# Mutating a minibinder against the quinol monooxygenase YgiN

The target, YgiN from Burkholderiaceae: MQAKIAVIGTLRISPQQVRKVIPHLRTLIEASRLHEGCIAYDVAEDCFEPGVIRVSEIWNDRECLESHISHPDVQPWHAALRSFDVLESRYVVLEVSGANVI

The starting minibinder, 88 residues long: HDVLDDVEDDELDEAIGFLLHLADYGRPGLPRAEKRAFFRRARAAKTPAEKRALARDMVRAFRRVMSPAELDRIMRTYLRNYRAGRAQ

This is the structural model for those sequences.
Amino acid sequence: MQAKIAVIGTLRISPQQVRKVIPHLRTLIEASRLHEGCIAYDVAEDCFEPGVIRVSEIWNDRECLESHISHPDVQPWHAALRSFDVLESRYVVLEVSGANVI
Amino acid sequence: HDVLDDVEDDELDEAIGFLLHLADYGRPGLPRAEKRAFFRRARAAKTPAEKRALARDMVRAFRRVMSPAELDRIMRTYLRNYRAGRAQ
Repeated sequence: MQAKIAVIGTLRISPQQVRKVIPHLRTLIEASRLHEGCIAYDVAEDCFEPGVIRVSEIWNDRECLESHISHPDVQPWHAALRSFDVLESRYVVLEVSGANVI
Repeated sequence: HDVLDDVEDDELDEAIGFLLHLADYGRPGLPRAEKRAFFRRARAAKTPAEKRALARDMVRAFRRVMSPAELDRIMRTYLRNYRAGRAQ
């Protein structure tokens, strides 16, 4: 399997809001994993920094990633992004020559 | 023609959320400080005029880092999808 897109994301929110954002993240993860070309979609709390959430995604190609962002199923996440105290958001999209999923 | 002229006042919240989501995926290449300011404004905006001004500023920022035709296509596809979901 030759996935061509990897995403490494960091979302910093107010530590007091982490528990409230988790259900929204679960909804986003469940929807994203069903989207065409999604190889991996994982979210974890950082064990050293309160309020920091790490996001890891693997997609077949950039077209699949773009379809995901505009997919109707992610609309609840759009509301969360607007309403929660997002202090920082930084995502890096990596184009790779290939990746083997083992 | 600006696709935001087609966005109704009651659609602005979702449009802003979509633009914030789009900014996270690196394609536009927006500076970190500019993204942070957009998040702060999104939390603070209360009136349709404030929300429309924010959305307009975000679209202007994206036009610095992606082709106008691509941005228009992405936004029109998104708006169409949003409206179709709402009709159900």

The site on the target combines a helical stretch, including Ile69, His78, Leu81 and Arg82, with a loop around Asp85 and a strand carrying Ser89 and Tyr91. The binder meets it with helices 1, 2 and 4 and the loop after helix 1. All structures and binding changes here are computed predictions, with no measurement to confirm them.

Each trial mutates the running best, initially the starting design, and only improvements are carried forward.

## Trial 1: Arg43→Lys

Arg43, on binder helix 2, forms a salt bridge with target Asp85. What does lysine do here?

Prediction: The effect is about neutral. Lysine keeps both the bridge and the packing against Asp85, so either positive side chain seems to serve. Arg43 stays.

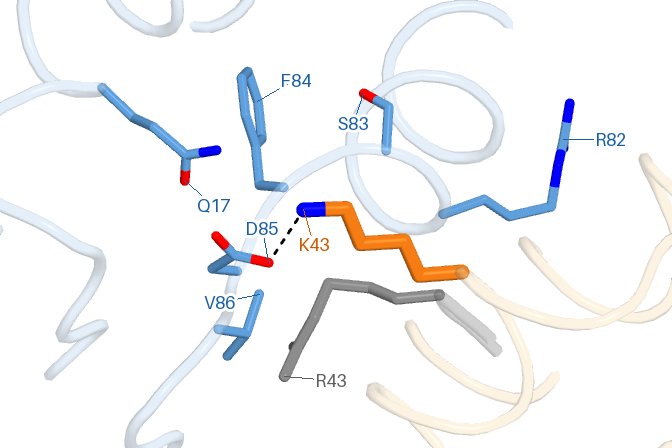
Arg43→Lys near target Ser83, Phe84 and Asp85, with the old side chain gray, the new one orange and target residues blue. Dashes in these pictures mark polar contacts in a single prediction; only those that persist from model to model count as bonds in the text.

## Trial 2: Ile16→Tyr

Ile16, on binder helix 1, rests against target Arg82. How does tyrosine compare?

Prediction: The mutation is expected to hurt. The complex cannot be modelled reliably, so crowding by the larger ring is only a possible explanation.

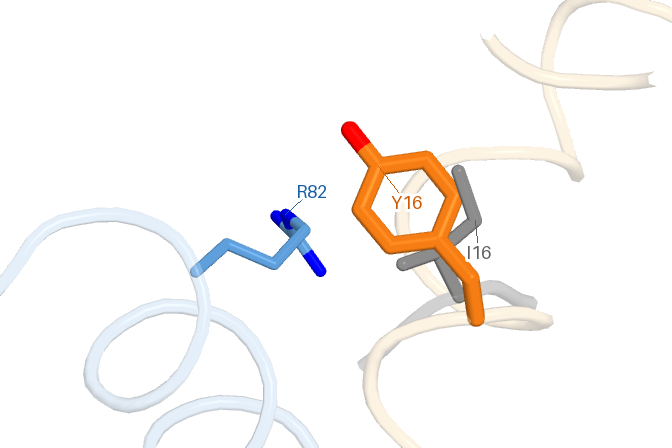
Ile16→Tyr beside target Arg82.

## Trial 3: Phe18→Leu

Binder Phe18, also on helix 1, touches target Ile69, Ser70 and His78. What happens with leucine?

Prediction: The effect is negative, and no dependable bound arrangement emerges. Leucine is still hydrophobic, but may be too small to cover the same surface.

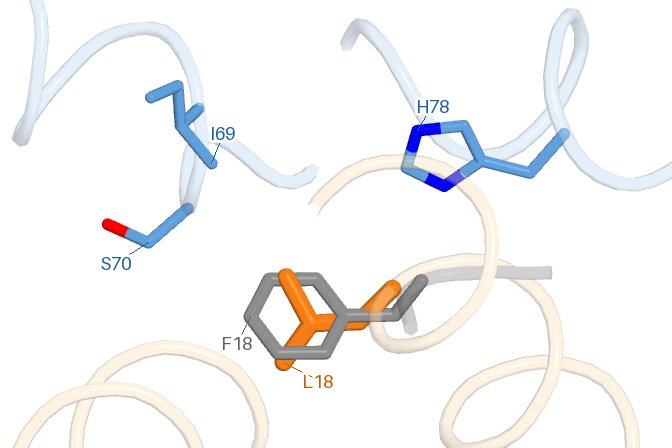
Phe18→Leu with target Ile69, Ser70 and His78.

## Trial 4: Lys35→Glu and Tyr78→Phe

Lys35, on binder helix 2, hydrogen-bonds to the backbone of target Ser89. Tyr78, on binder helix 4, grazes target Ser70 and His78. What follows from glutamate and phenylalanine, respectively?

Prediction: Together they make little difference, and neither is kept. Glu35 touches Ser89 without the hydrogen bond, while Phe78 only brushes Ser70. Neither original side chain looks essential, though opposing effects could cancel.

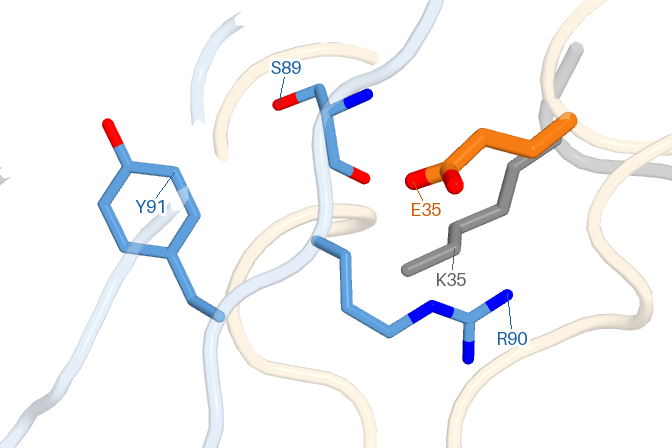
Lys35→Glu near target Ser89, Arg90 and Tyr91.

## Trial 5: Asp24→Ser

Asp24, at the end of binder helix 1, hydrogen-bonds to target Ser89 and lies against Tyr91. What does serine change?

Prediction: It is expected to help greatly, and this design becomes the running best. Ser24 keeps the hydrogen bond and packs against both residues. The backbones of binder Ser24 and Gly26 now hydrogen-bond to the backbone of Tyr91, and binder Tyr25 reaches target Val93, although binder His21 loses target Val74. Removing a charge that is costly to bury probably lets this segment settle against the strand.

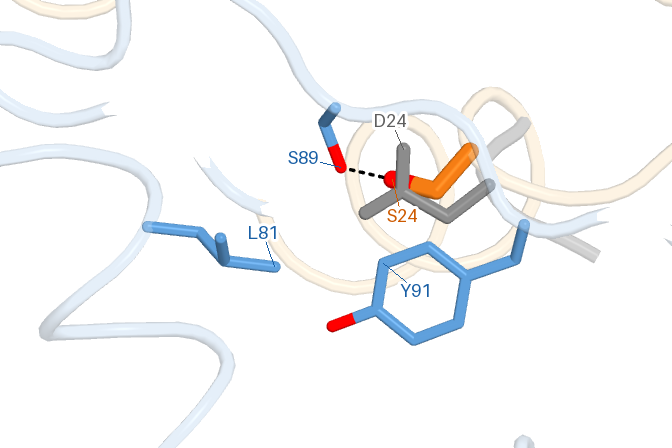
Asp24→Ser with target Leu81, Ser89 and Tyr91.

## Trial 6: Asn81→Phe

Asn81, on binder helix 4, hydrogen-bonds to target Ser70 and touches Pro72. How does phenylalanine fare?

Prediction: Its effect is negative. The ring still meets Pro72 but cannot make the hydrogen bond, and binder Tyr78 loses its packing against Ser70. This spot may suit a small polar group better than a bulky ring.

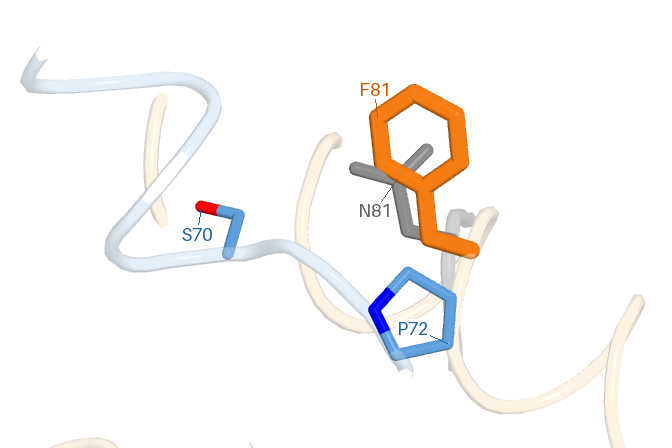
Asn81→Phe beside target Ser70 and Pro72.

## Trial 7: Glu70→Arg

Glu70, on binder helix 4, sits near another negative residue, target Glu66. What comes of reversing its charge?

Prediction: The reversal is expected to hurt. Arg70 forms a salt bridge with Glu66 but also approaches target Arg62, and that new repulsion may outweigh the gain.

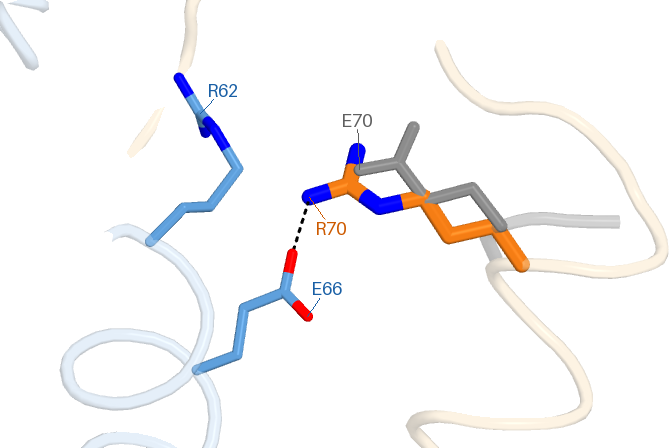
Glu70→Arg with target Arg62 and Glu66.

## Trial 8: Tyr25→Asp

From the loop after helix 1, binder Tyr25 contacts target Val7, Leu65, Ile69, Tyr91 and Val93 and hydrogen-bonds to Glu57. What if it becomes aspartate?

Prediction: The effect is strongly negative. Asp25 only skims Leu65, Ile69 and Tyr91, and the hydrogen bond is gone. A short, charged side chain probably leaves this largely hydrophobic pocket unfilled.

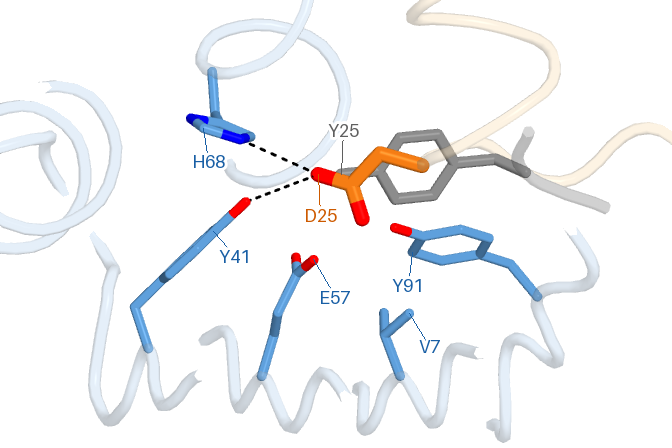
Tyr25→Asp near target Val7, Glu57 and Tyr91, with the old binder laid onto the new pose.

## Trial 9: Asp13→Gln

Asp13, on binder helix 1, meets target Arg82 through packing and a backbone hydrogen bond. What is the effect of glutamine?

Prediction: Glutamine is expected to hurt. Both interactions persist, and binder Glu14 even gains a salt bridge with Arg82, so the contacts do not explain the decline.

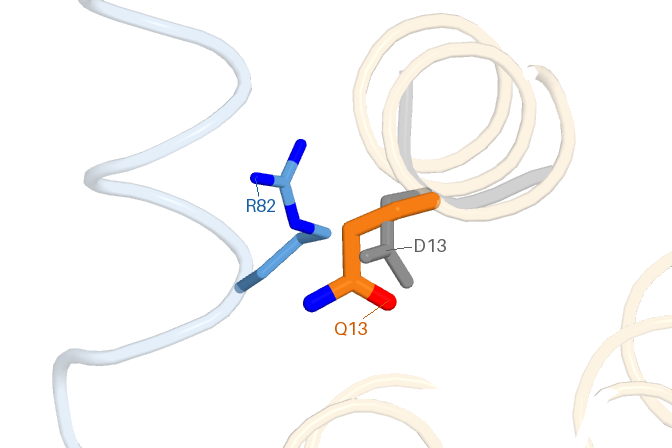
Asp13→Gln beside target Arg82.

## Trial 10: Tyr78→His

In the running best, binder Tyr78 leans on target Ser70. How does the smaller histidine ring compare?

Prediction: The effect is positive, and the mutation joins Ser24 in the running best. The new histidine only grazes target Ser70, Gln75 and His78, while hydrogen bonds from binder Gly26 to target Tyr91 and binder Asn81 to target Ser70 drop out. These contacts leave the gain unexplained.

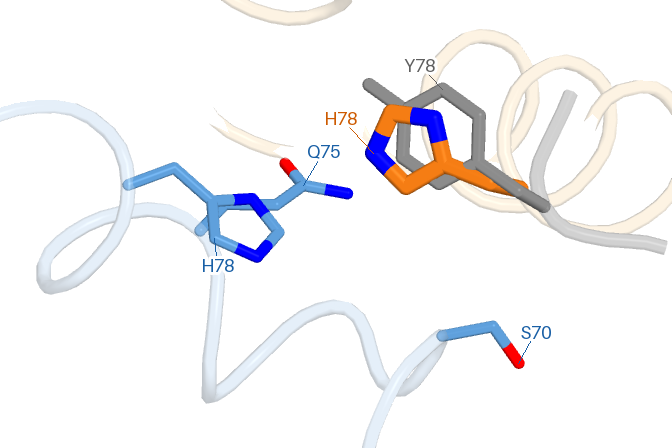
Binder Tyr78→His near target Ser70, Gln75 and His78.

## Trial 11: Leu20→Arg

Leu20, on binder helix 1, nestles against target Leu81 and Arg82. What happens with arginine?

Prediction: This mutation is expected to hurt badly. The binder's placement becomes uncertain, but a plausible cause is a positive charge forced against a hydrophobic leucine and another arginine.

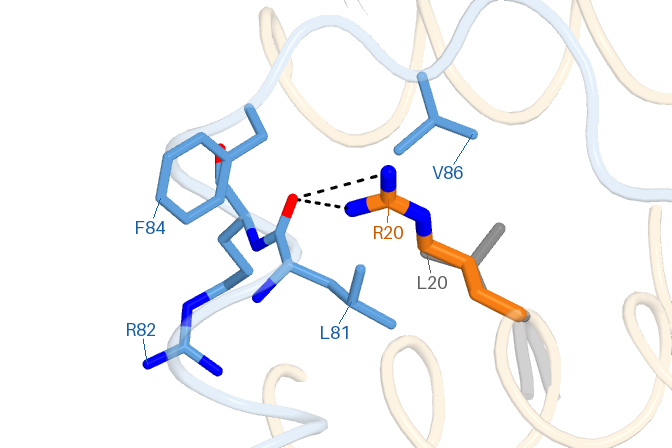
Leu20→Arg with target Leu81, Arg82, Phe84 and Val86.

## Trial 12: Glu14→Asn

Glu14, on binder helix 1, lies against target Gln75 and His78 and hydrogen-bonds to the latter. What does asparagine do?

Prediction: It has a large negative effect. Asn14 scarcely reaches either residue, and binder Leu20 loses target Leu81, although binder Asp13 gains a salt bridge with target Arg82. Lost length, lost charge or both could be responsible.

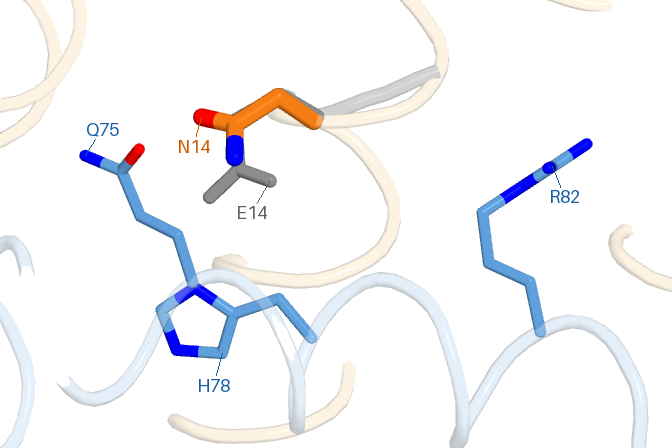
Glu14→Asn near target Gln75, His78 and Arg82.

## Trial 13: Phe39→Met

Phe39, on binder helix 2, covers target Leu81, Val86 and Ser89. How does methionine fare?

Prediction: Methionine is expected to hurt considerably. It retains only the contact with Val86, suggesting that a slim, flexible chain cannot span this patch as the broad ring does.

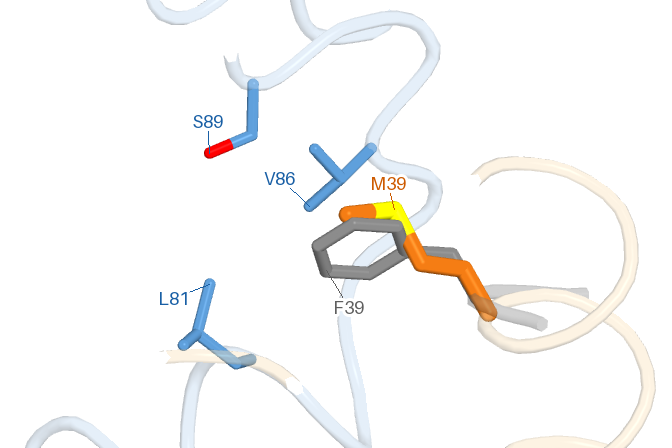
Phe39→Met with target Leu81, Val86 and Ser89.

## Trial 14: Arg43→Tyr

Binder Arg43 now touches target Ser83 as well as pairing with Asp85. What changes with tyrosine?

Prediction: The net effect is negative. Tyr43 lies along target Ser83, Phe84 and Asp85 and hydrogen-bonds to target Gln17, but the salt bridge disappears. Since lysine is tolerated, the missing positive charge is the likely cause, though contacts also shift elsewhere.

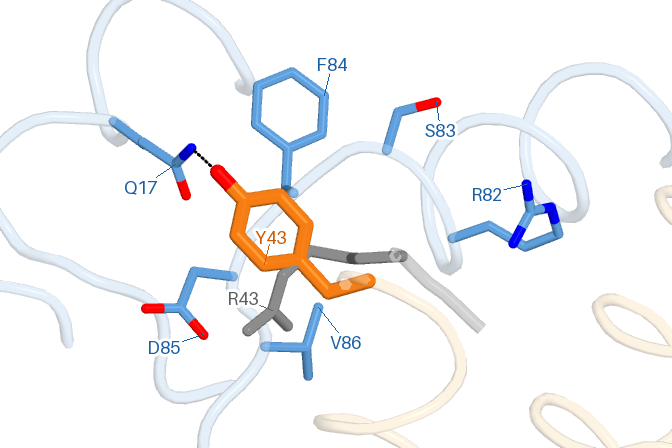
Arg43→Tyr near target Gln17, Ser83, Phe84 and Asp85.

## Trial 15: Ser24→Met

Binder Ser24 hydrogen-bonds to target Ser89 and pairs backbone to backbone with Tyr91. What if it becomes methionine?

Prediction: Essentially no change is expected, so serine stays. Met24 loses the bond to Ser89, keeps the backbone pairing and reaches target Leu81. This suggests that serine's advantage over aspartate owes more to neutrality than to size.

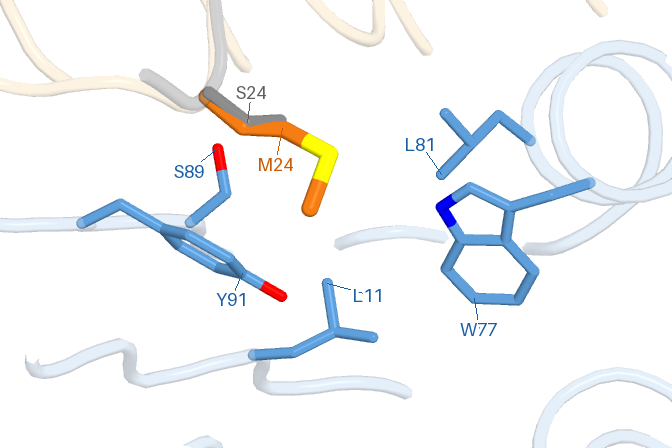
Ser24→Met with target Leu81, Ser89 and Tyr91.

## Trial 16: Glu8→Arg and Met75→Gln

Neither Glu8, in a binder loop, nor Met75, on binder helix 4, makes lasting contact with the target. What do arginine and glutamine, respectively, do here?

Prediction: The pair is expected to help, and both enter the running best. Neither new residue steadily touches the target, but binder His78 now packs against target Ser70, and binder Asn81 regains its hydrogen bond there. The benefit may be indirect and cannot be assigned to either mutation alone.

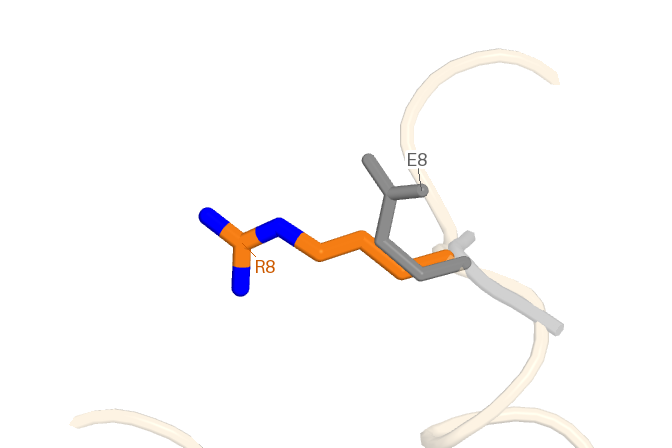
Glu8→Arg, with no target residue close enough to draw.

## Trial 17: Glu14→Asp

Binder Glu14 still contacts target Gln75 and hydrogen-bonds to target His78. What happens with the same charge on a shorter side chain?

Prediction: The effect is strongly negative. Asp14 makes only glancing contact with both partners, and binder Leu20 again loses target Leu81. With asparagine and aspartate faring alike, reach appears to matter, and charge alone is not enough.

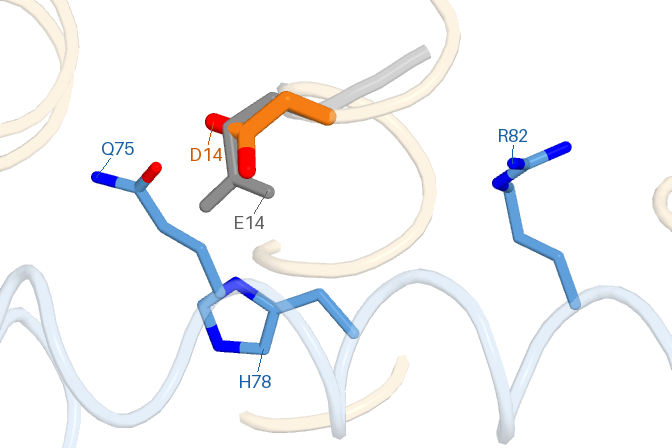
Glu14→Asp near target Gln75, His78 and Arg82.

## The design with Glu8→Arg, Asp24→Ser, Met75→Gln and Tyr78→His

The overall best comes from trial 16. It has a confidently modelled interface and is predicted to bind far better than the starting design.

Its sequence: HDVLDDVRDDELDEAIGFLLHLASYGRPGLPRAEKRAFFRRARAAKTPAEKRALARDMVRAFRRVMSPAELDRIQRTHLRNYRAGRAQ

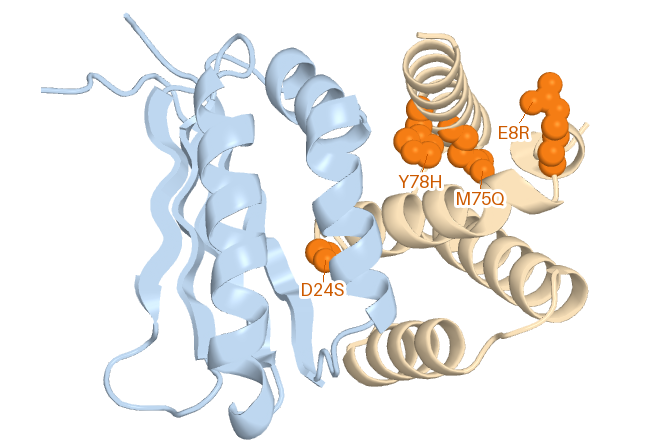
The final complex, with the target pale blue, the binder pale orange and side chains that differ from the start as orange spheres.

## What this target wants from a binder

The predictions favor a hydrophobic core of binder contacts: Tyr25 in the pocket around target Ile69 and Tyr91, Phe39 across target Leu81 and Val86, and Leu20 against target Leu81 and Arg82. Binder Phe18 and Ile16 are also preferred to the replacements tried.

Around that core, they favor glutamate at binder position 14, long enough to reach target His78, and a positive side chain at 43 for target Asp85. Binder position 24 does best uncharged, with its backbone paired to target Tyr91. Near target Ser70, the binder's polar Asn81 and His78 are preferred, the latter for unclear reasons.

The predictions argue against putting charge into the hydrophobic contacts, shrinking the core's aromatic rings, shortening binder Glu14, or adding a salt bridge without checking for like charges nearby.